Substitutions in a minibinder against an Activator of Hsp90 ATPase homologue

The target is an Activator of Hsp90 ATPase homologue 1/2-like C-terminal domain-containing protein: MGNDGELLITRIFDAPREIIFKLWTNPEYTKQWMGPREHPAVYVEQDLRPGGVWRTCLRAVDGSGDLWQNGVYHEIKEPEKLVFTFVWEGDNDLPHKENLVTIIFSEHEGKTKMIFKQSVFESVTQRDGHQYGWNSSFDRLVEHLARVSKSD

The starting binder has 72 residues: RRFTLRELFQFLFSGSFEKFAEELRRSPELRGVSDETLFSALMAVVEELARRGEASFSLEEIQRLLAEELRR

A model of the two together, with the target as the first chain:
């Protein structure tokens, strides 16, 4: 009953909530940062409405293959909240039990505090693997923000 | 046996990790290391392997990198 089945990540991003929300909800921007460093996203589809489907292809940088994930949006409250389901596709060793993701964006000293929750996992290994993947992705989001500010 | 980033990534998410951990512990340097500690080290090693641009990695190379990570 403890937090073994629940993932909680808190991050501060150096951009307004409106920008961070857009990075989560516009496929052309989401594609720039989504996915861990070894499997960056190469395809992002987002039908951004309650009941709309999202789908992402993560491609291994060593050419070893693609991993697909998808879900359904439940709640979209721009610029402060997203709720959607999450599942890995395919015949592979990834977990195939559907999770729920809830994301809250709040203002934090001119920046964005993001609280990311995903649950319920069947094991601590599944939770920790997702923690790795999301933190790697969020590191890439930080790098993306730095690149955009410099090129402007 | 050689491993790809796709396979190593999946081990981080699944019950297959425990079997992989048993293989990893066949190295004297990793014998007795807990699953939790190997998991944390493997996360760091996968990040390193992603930077190398190689297509696959031997068990021995993975074991060596894990041992190096654990000594930090």
């Amino acid at each position: 009953m403890g937090n073994d089945g629940e993932l909680l990540i808190t991050r501060i991003f150096d951009a307004p909530r409106e920008i961070i929300f857009k990075l989560w909800t516009n496929p052309e921007y989401t594609k720039q940062w989504m996915g861990p460093r070894e499997h960056p996203a190469v395809y992002v589809e987002q039908d951004l409405r309650p009941g709309g489907v999202w789908r992402t292809c993560l491609r291994a940088v060593d050419g070893s293959g693609d991993l697909w994930q998808n879900g359904v949006y439940h709640e979209i409250k721009e610029p402060e909240k997203l709720v959607f389901t999450f599942v890995w596709e395919g015949d592979n060793d990834l977990p195939h039990k559907e999770n729920l993701v809830t994301i809250i964006f709040s203002e934090h000293e001119g920046k964005t505090k993001m609280i990311f929750k995903q649950s319920v996992f069947e094991s601590v290994t599944q939770r920790d693997g997702h923690q790795y993947g999301w933190n790697s992705s969020f590191d890439r989001l930080v790098e993306h923000l730095a690149r955009v500010s410099k090129s402007d | 046996r050689r491993f790809t980033l796709r396979e190593l990534f999946q081990f981080l998410f699944s019950g297959s990790f425990e079997k992989f951990a048993e293989e990893l512990r066949r190295s004297p340097e990793l014998r007795g290391v807990s699953d939790e500690t190997l998991f944390s080290a493997l996360m760091a090693v996968v990040e390193e392997l992603a930077r190398r641009g190689e297509a696959s990695f031997s068990l021995e190379e993975i074991q060596r990198l894990l041992a190096e990570e654990l000594r930090r």

Every structure and effect described here is computationally predicted rather than measured. The binder's first helix lies across target loops bearing Glu38, Asp62 and Asp93, and meets hydrophobic side chains including Leu67, Trp88 and Leu94. Its third helix rests against target Asp128 and Tyr132. Each mutant is compared with the reference, the best design so far, which at first is the starting binder.

1. L5R/F11V alters the first helix, where Leu5 touches target Glu38 and Asp62 and Phe11 has no consistent partner. Scoring the pair suggests poorer binding. The mutant cannot be placed reliably on the target, so contacts offer no explanation, although arginine might have seemed suited to those acidic neighbours.

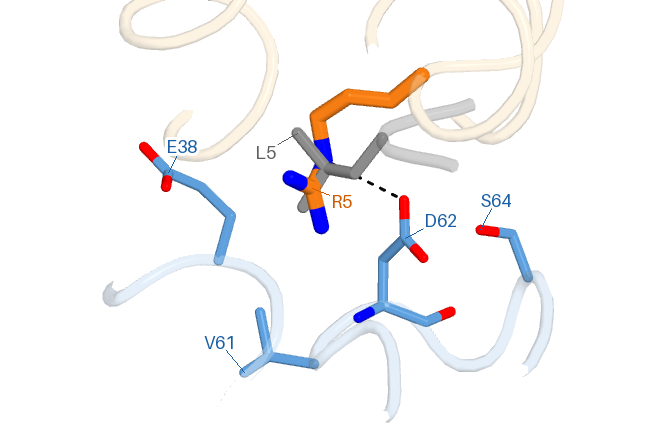
L5R beside target Glu38 and Asp62, with the old side chain gray, the new one orange and target residues blue. Here and below, any dashes link polar atoms that lie close in one sampled model; the description keeps to bonds found in a majority of the models.

2. L12T/S16A/A55P replaces Leu12, which rests on target Tyr132, Ser16, which hydrogen-bonds to target Asp93, and Ala55, which grazes target Asp62. With these in the reference, predicted binding is weakened. No dependable complex emerges; a smaller hydrophobic surface, a missing hydroxyl or a stiffer loop could each be responsible.

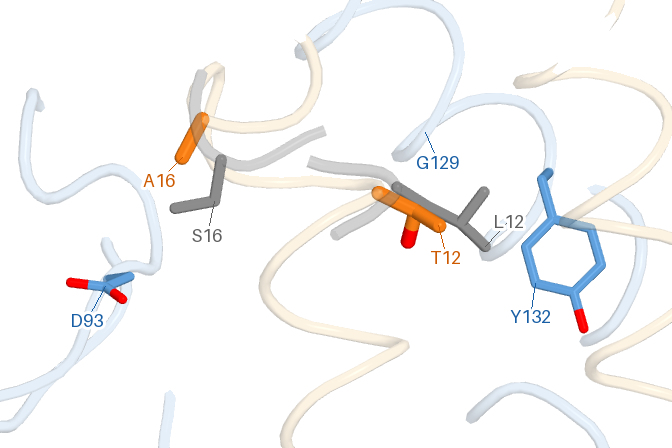
L12T and S16A near target Asp93, Gly129 and Tyr132.

3. S16R/R51E changes the same serine along with Arg51, which sits near the like charge of target Arg37. Put simply, this binder is expected to stick less tightly. Its placement is uncertain, and any relief of repulsion at position 51 is apparently not enough to make the pair useful.

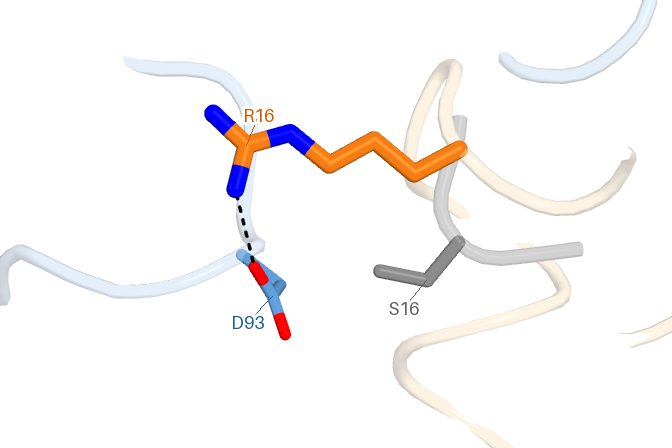
S16R next to target Asp93.

4. R6Y/F39R/R51D replaces Arg51 again, plus Arg6, which lies along target Ser64, Gly65 and Leu67, and Phe39, which touches target Asp128. The calculation suggests poorer binding. With three substitutions and no trustworthy geometry, the loss cannot be assigned to any one.

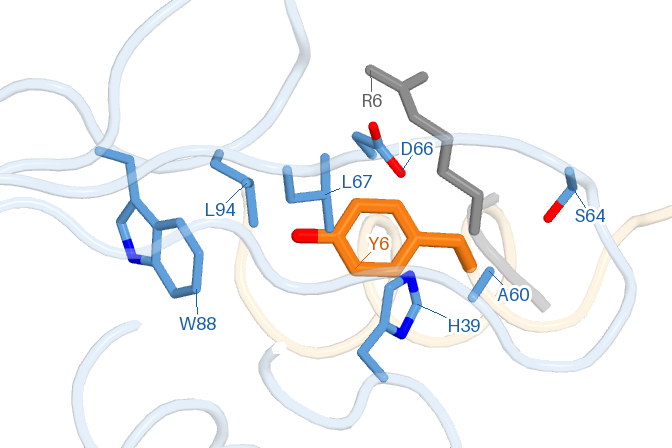
R6Y laid onto the earlier design's pose, near target Ser64, Asp66 and Leu67.

5. Q10R changes a first-helix glutamine that touches target Asp93 and Leu94 and hydrogen-bonds to the Asp93 backbone. When it enters the reference, modelled binding weakens. The arginine's position is unresolved, but in this background a nearby acid seems insufficient to favor a positive charge.

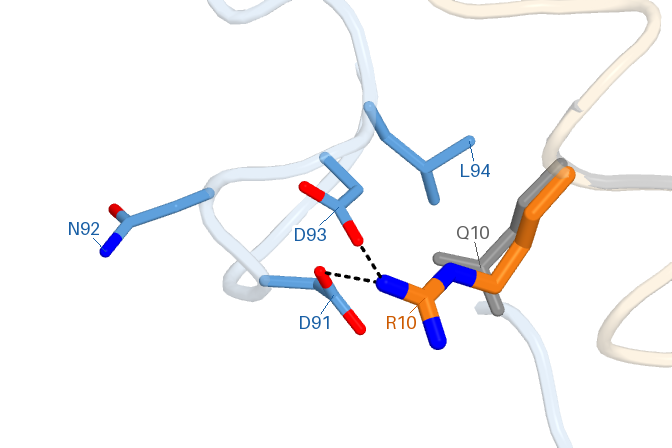
Q10R beside the target loop from Asp91 to Leu94.

6. L12H/F39V changes the residues lying against target Tyr132 and Asp128, respectively. The mutant is predicted to hold less tightly, so the starting binder remains the reference. There is no reliable arrangement to inspect, though both substitutions plausibly reduce hydrophobic packing.

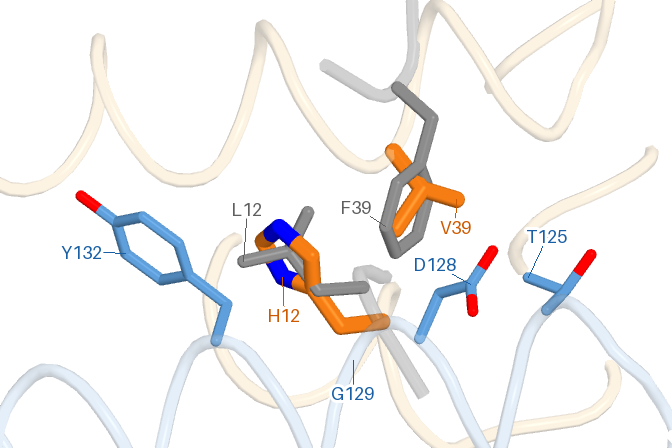
L12H and F39V near target Asp128, Gly129 and Tyr132.

7. F11L/F13Q replaces Phe11, which lacks a steady contact, and Phe13, which sits among target Trp88, Leu94, Pro95, Gly129 and His130. Scoring suggests far better binding, and this mutant becomes the reference. Gln13 hydrogen-bonds to target His130 and the Gly129 backbone, while binder Gln10 lets go of target Asp93. Glutamine probably satisfies polar groups that a phenyl ring can only cover. Leu11 has no steady contact either, but an indirect contribution cannot be excluded.

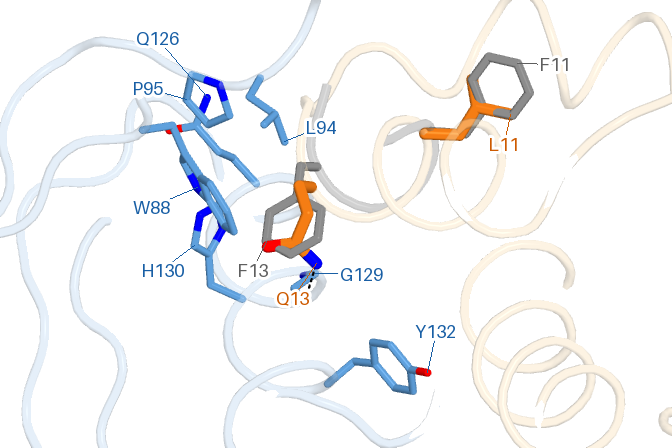
F11L and F13Q with target Trp88, Leu94, Gly129 and His130.

8. Q13R/V46Y exchanges that hydrogen-bonding glutamine and Val46, a third-helix residue touching target Glu38. Introducing the pair greatly weakens predicted binding. No convincing complex forms; arginine may be too long to reproduce the amide's bonds, or tyrosine too bulky for the valine's place.

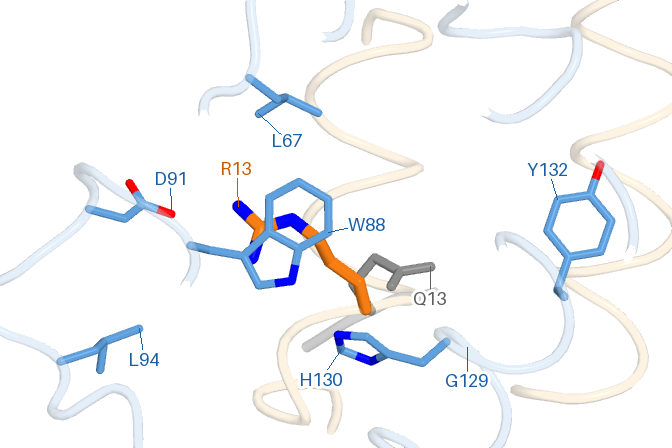
Q13R among target Trp88, Leu94, Gly129 and His130.

9. M43I changes a third-helix methionine lying against target Tyr132. In short, the binder is expected to stick more tightly, and Ile43 is carried forward. It touches the same tyrosine, and a few contacts elsewhere disappear, including binder Glu47's hydrogen bond to target Ser136 and its unfavorable approach to target Glu38. A less flexible side chain or reduced repulsion could explain the gain.

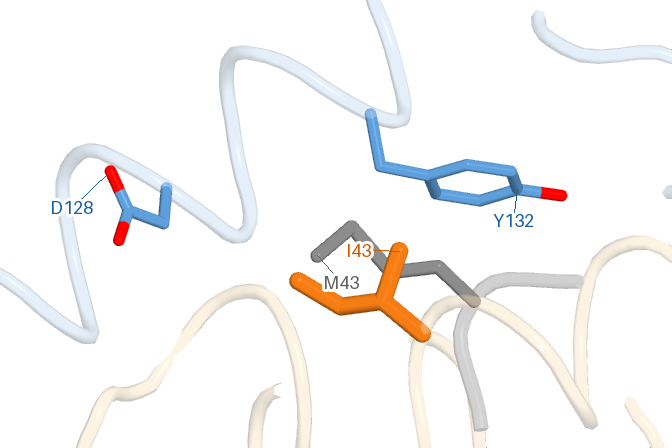
M43I beside target Asp128 and Tyr132.

10. R6V/Q13F shortens Arg6, beside target Ser64, Gly65 and Leu67, and restores phenylalanine where Gln13 bonds to target Gly129 and His130. Scoring points to far poorer binding. Val6 keeps the arginine's contacts, whereas Phe13 loses the hydrogen bonds, and binder Phe9 slips off target Trp88. This supports a polar requirement at position 13, although the valine may share the blame.

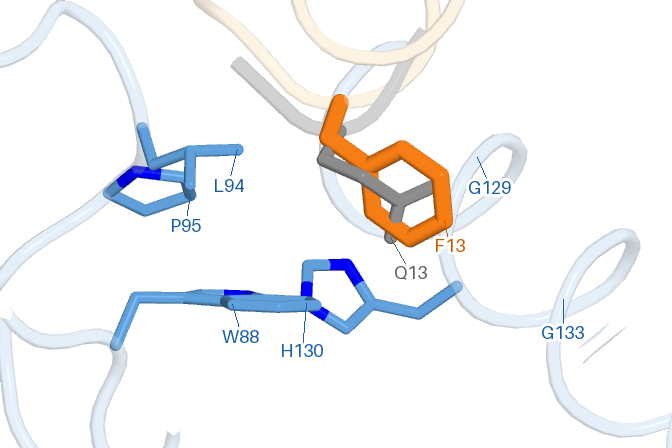
Q13F among target Trp88, Leu94, Gly129 and His130.

11. E7D/E18D/F39M shortens two glutamates with no regular target partners and replaces Phe39, now against target Thr125, Asp128 and Gly129. With these introduced, computed binding improves, and all three join the reference. Met39 touches only target Thr125, while binder Gln13 gains a backbone hydrogen bond to target Gln126 and leaves Leu94. A slimmer residue at 39 may let the helices settle differently, but its effect is not separated from that of the aspartates.

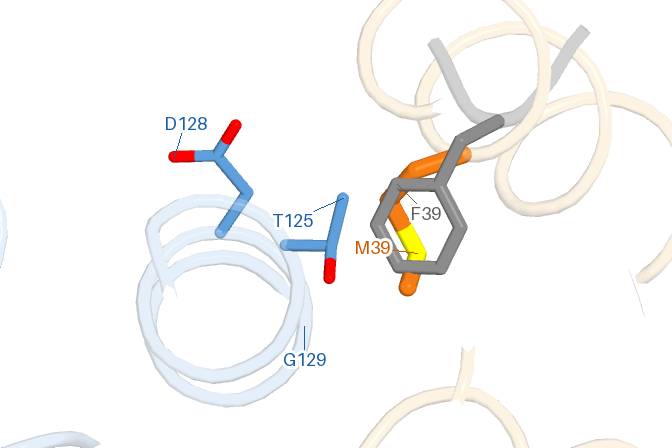
F39M near target Thr125, Asp128 and Gly129.

12. L5D/A55Y changes two neighbours of target Asp62: Leu5 packs against it and makes a backbone hydrogen bond, while Ala55 only brushes it. The binder is predicted to stick far less tightly. Asp5 touches target His39, loses that bond and brings a negative charge close to Asp62, while Tyr55 finds no lasting contact. Repulsion in this acidic patch is a likely cause.

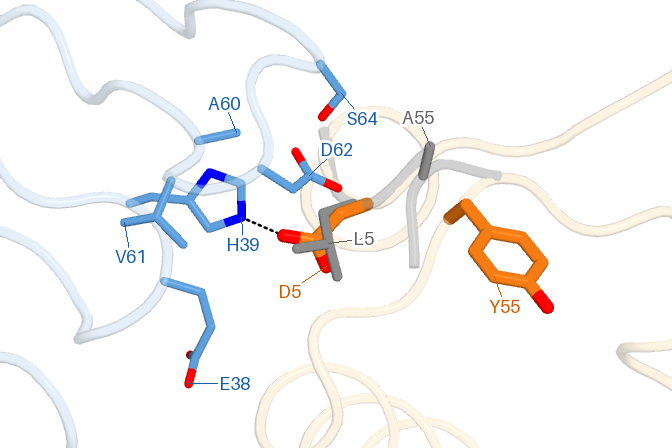
L5D and A55Y with target Glu38, His39 and Asp62.

13. R52S replaces a third-helix arginine that has no persistent contact with the target. Scoring suggests essentially unchanged binding, and the reference stands. Ser52 is equally uninvolved, which probably explains the tolerance, although binder Leu5 and Ala50 pick up contact with target Glu38.

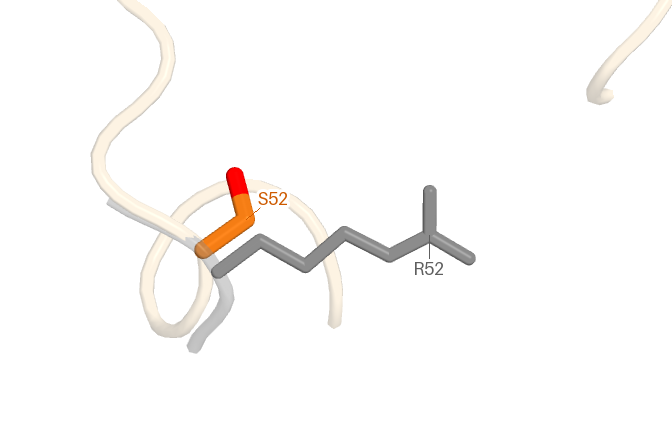
R52S, with no target residue close enough to be drawn.

14. R6K/L12N alters Arg6, which now also hydrogen-bonds to the backbone of target Asp66, and Leu12, on target Tyr132. Placed in the reference, the pair sharply weakens modelled binding. Lys6 loses the Asp66 bond but keeps its other contacts. Asn12 hardly reaches Tyr132, and binder Phe9 loses that ring too, suggesting that its hydrophobic cover has come apart.

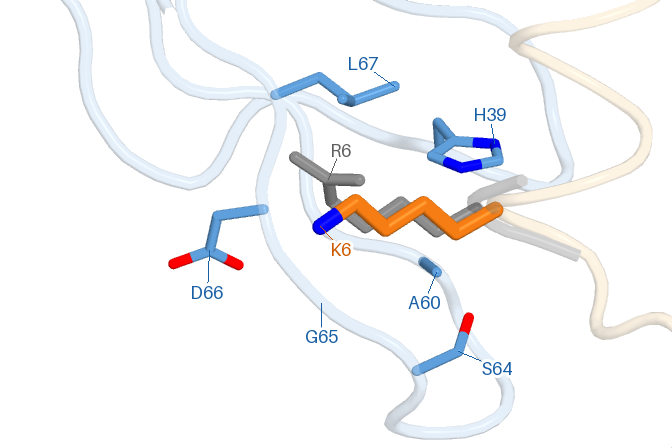
R6K near target Ser64, Gly65, Asp66 and Leu67.

15. R6K/E47K pairs the same Arg6 substitution with a charge reversal at Glu47, which touches target Tyr132. Put simply, the binder is expected to stick about as before, and neither substitution is kept. Lys47 still meets the tyrosine, and Lys6 again lacks the bond to target Asp66. That bond therefore looks dispensable, which implicates L12N in the previous mutant.

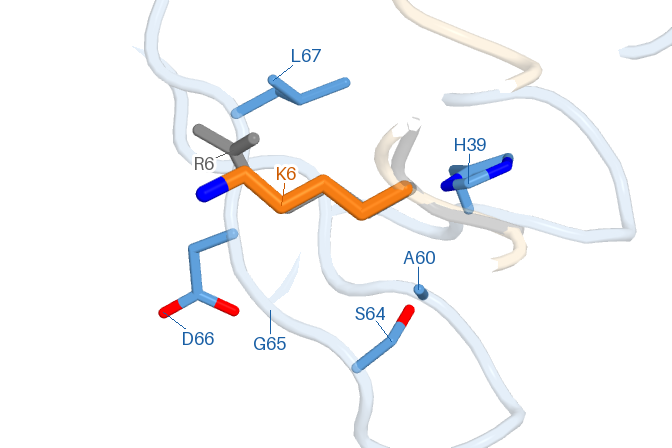
R6K alongside the target segment from Ser64 to Leu67.

16. Q10R/E36R replaces Gln10, now against target Leu67 and Leu94, and third-helix Glu36, against target Val124. Scoring suggests better binding, and this becomes the reference. Arg10 retains the Leu94 contact, while Arg36 keeps Val124 and forms a salt bridge with target Asp128, despite target Arg127 nearby. Since Q10R alone was unfavorable, the bridge is the likelier source of the gain. However, Gln10 has already lost its bond to target Asp93, so replacing it may now cost less.

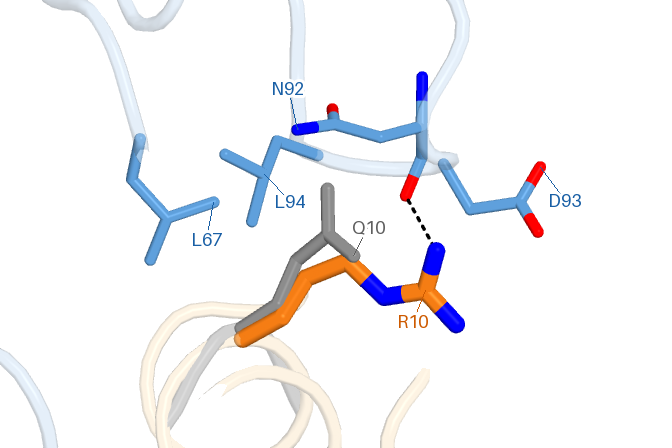
Q10R near target Leu67, Asp93 and Leu94.

17. L12M/E54Q changes Leu12, on target Tyr132, and Glu54, a loop residue skimming target Asp62. When they are introduced, predicted binding is essentially unchanged, and the reference stays. Both new residues keep those contacts, while the first helix gains interactions with target Trp88 and Leu94 and loses some with Glu38 and Asp62. Methionine seems to supply the hydrophobic cover that threonine, histidine and asparagine may lack.

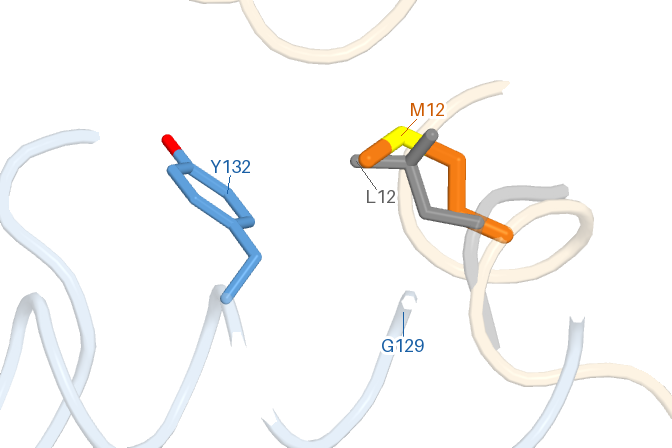
L12M beside target Gly129 and Tyr132.

The best design overall is mutant 16, carrying E7D/Q10R/F11L/F13Q/E18D/E36R/F39M/M43I. Its interface is modelled with confidence, and its predicted binding is far better than that of the starting binder.

Its sequence is: RRFTLRDLFRLLQSGSFDKFAEELRRSPELRGVSDRTLMSALIAVVEELARRGEASFSLEEIQRLLAEELRR

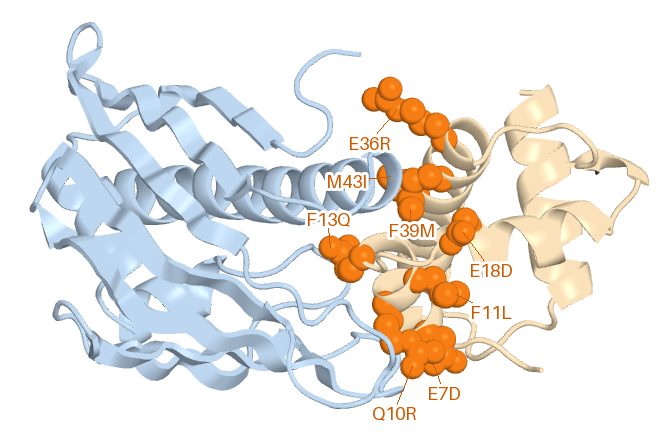
The whole final complex, with the target pale blue, the binder pale orange and side chains that differ from the start as orange spheres.

The predictions favor a binder that covers target Tyr132 with hydrophobic side chains: leucine or methionine at 12, and isoleucine over methionine at 43. Binder Phe9 also touches that ring, along with target Pro36, Glu38, His39 and Leu67, but is never varied. Beside this patch, they favor glutamine at 13, hydrogen-bonding to target Gly129 and His130. Arginine at 36 facing target Asp128, methionine at 39 on target Thr125 and leucine at 5 by target Asp62 complete the preferred surface. Of these preferences, only Ile43 is isolated by a single substitution.

The predictions argue against a charged residue at binder position 5, a polar one at 12, and phenylalanine or arginine at 13, though each appears only in combination with other changes. There seems to be more freedom at position 52, and lysines at 6 and 47 are tolerated together.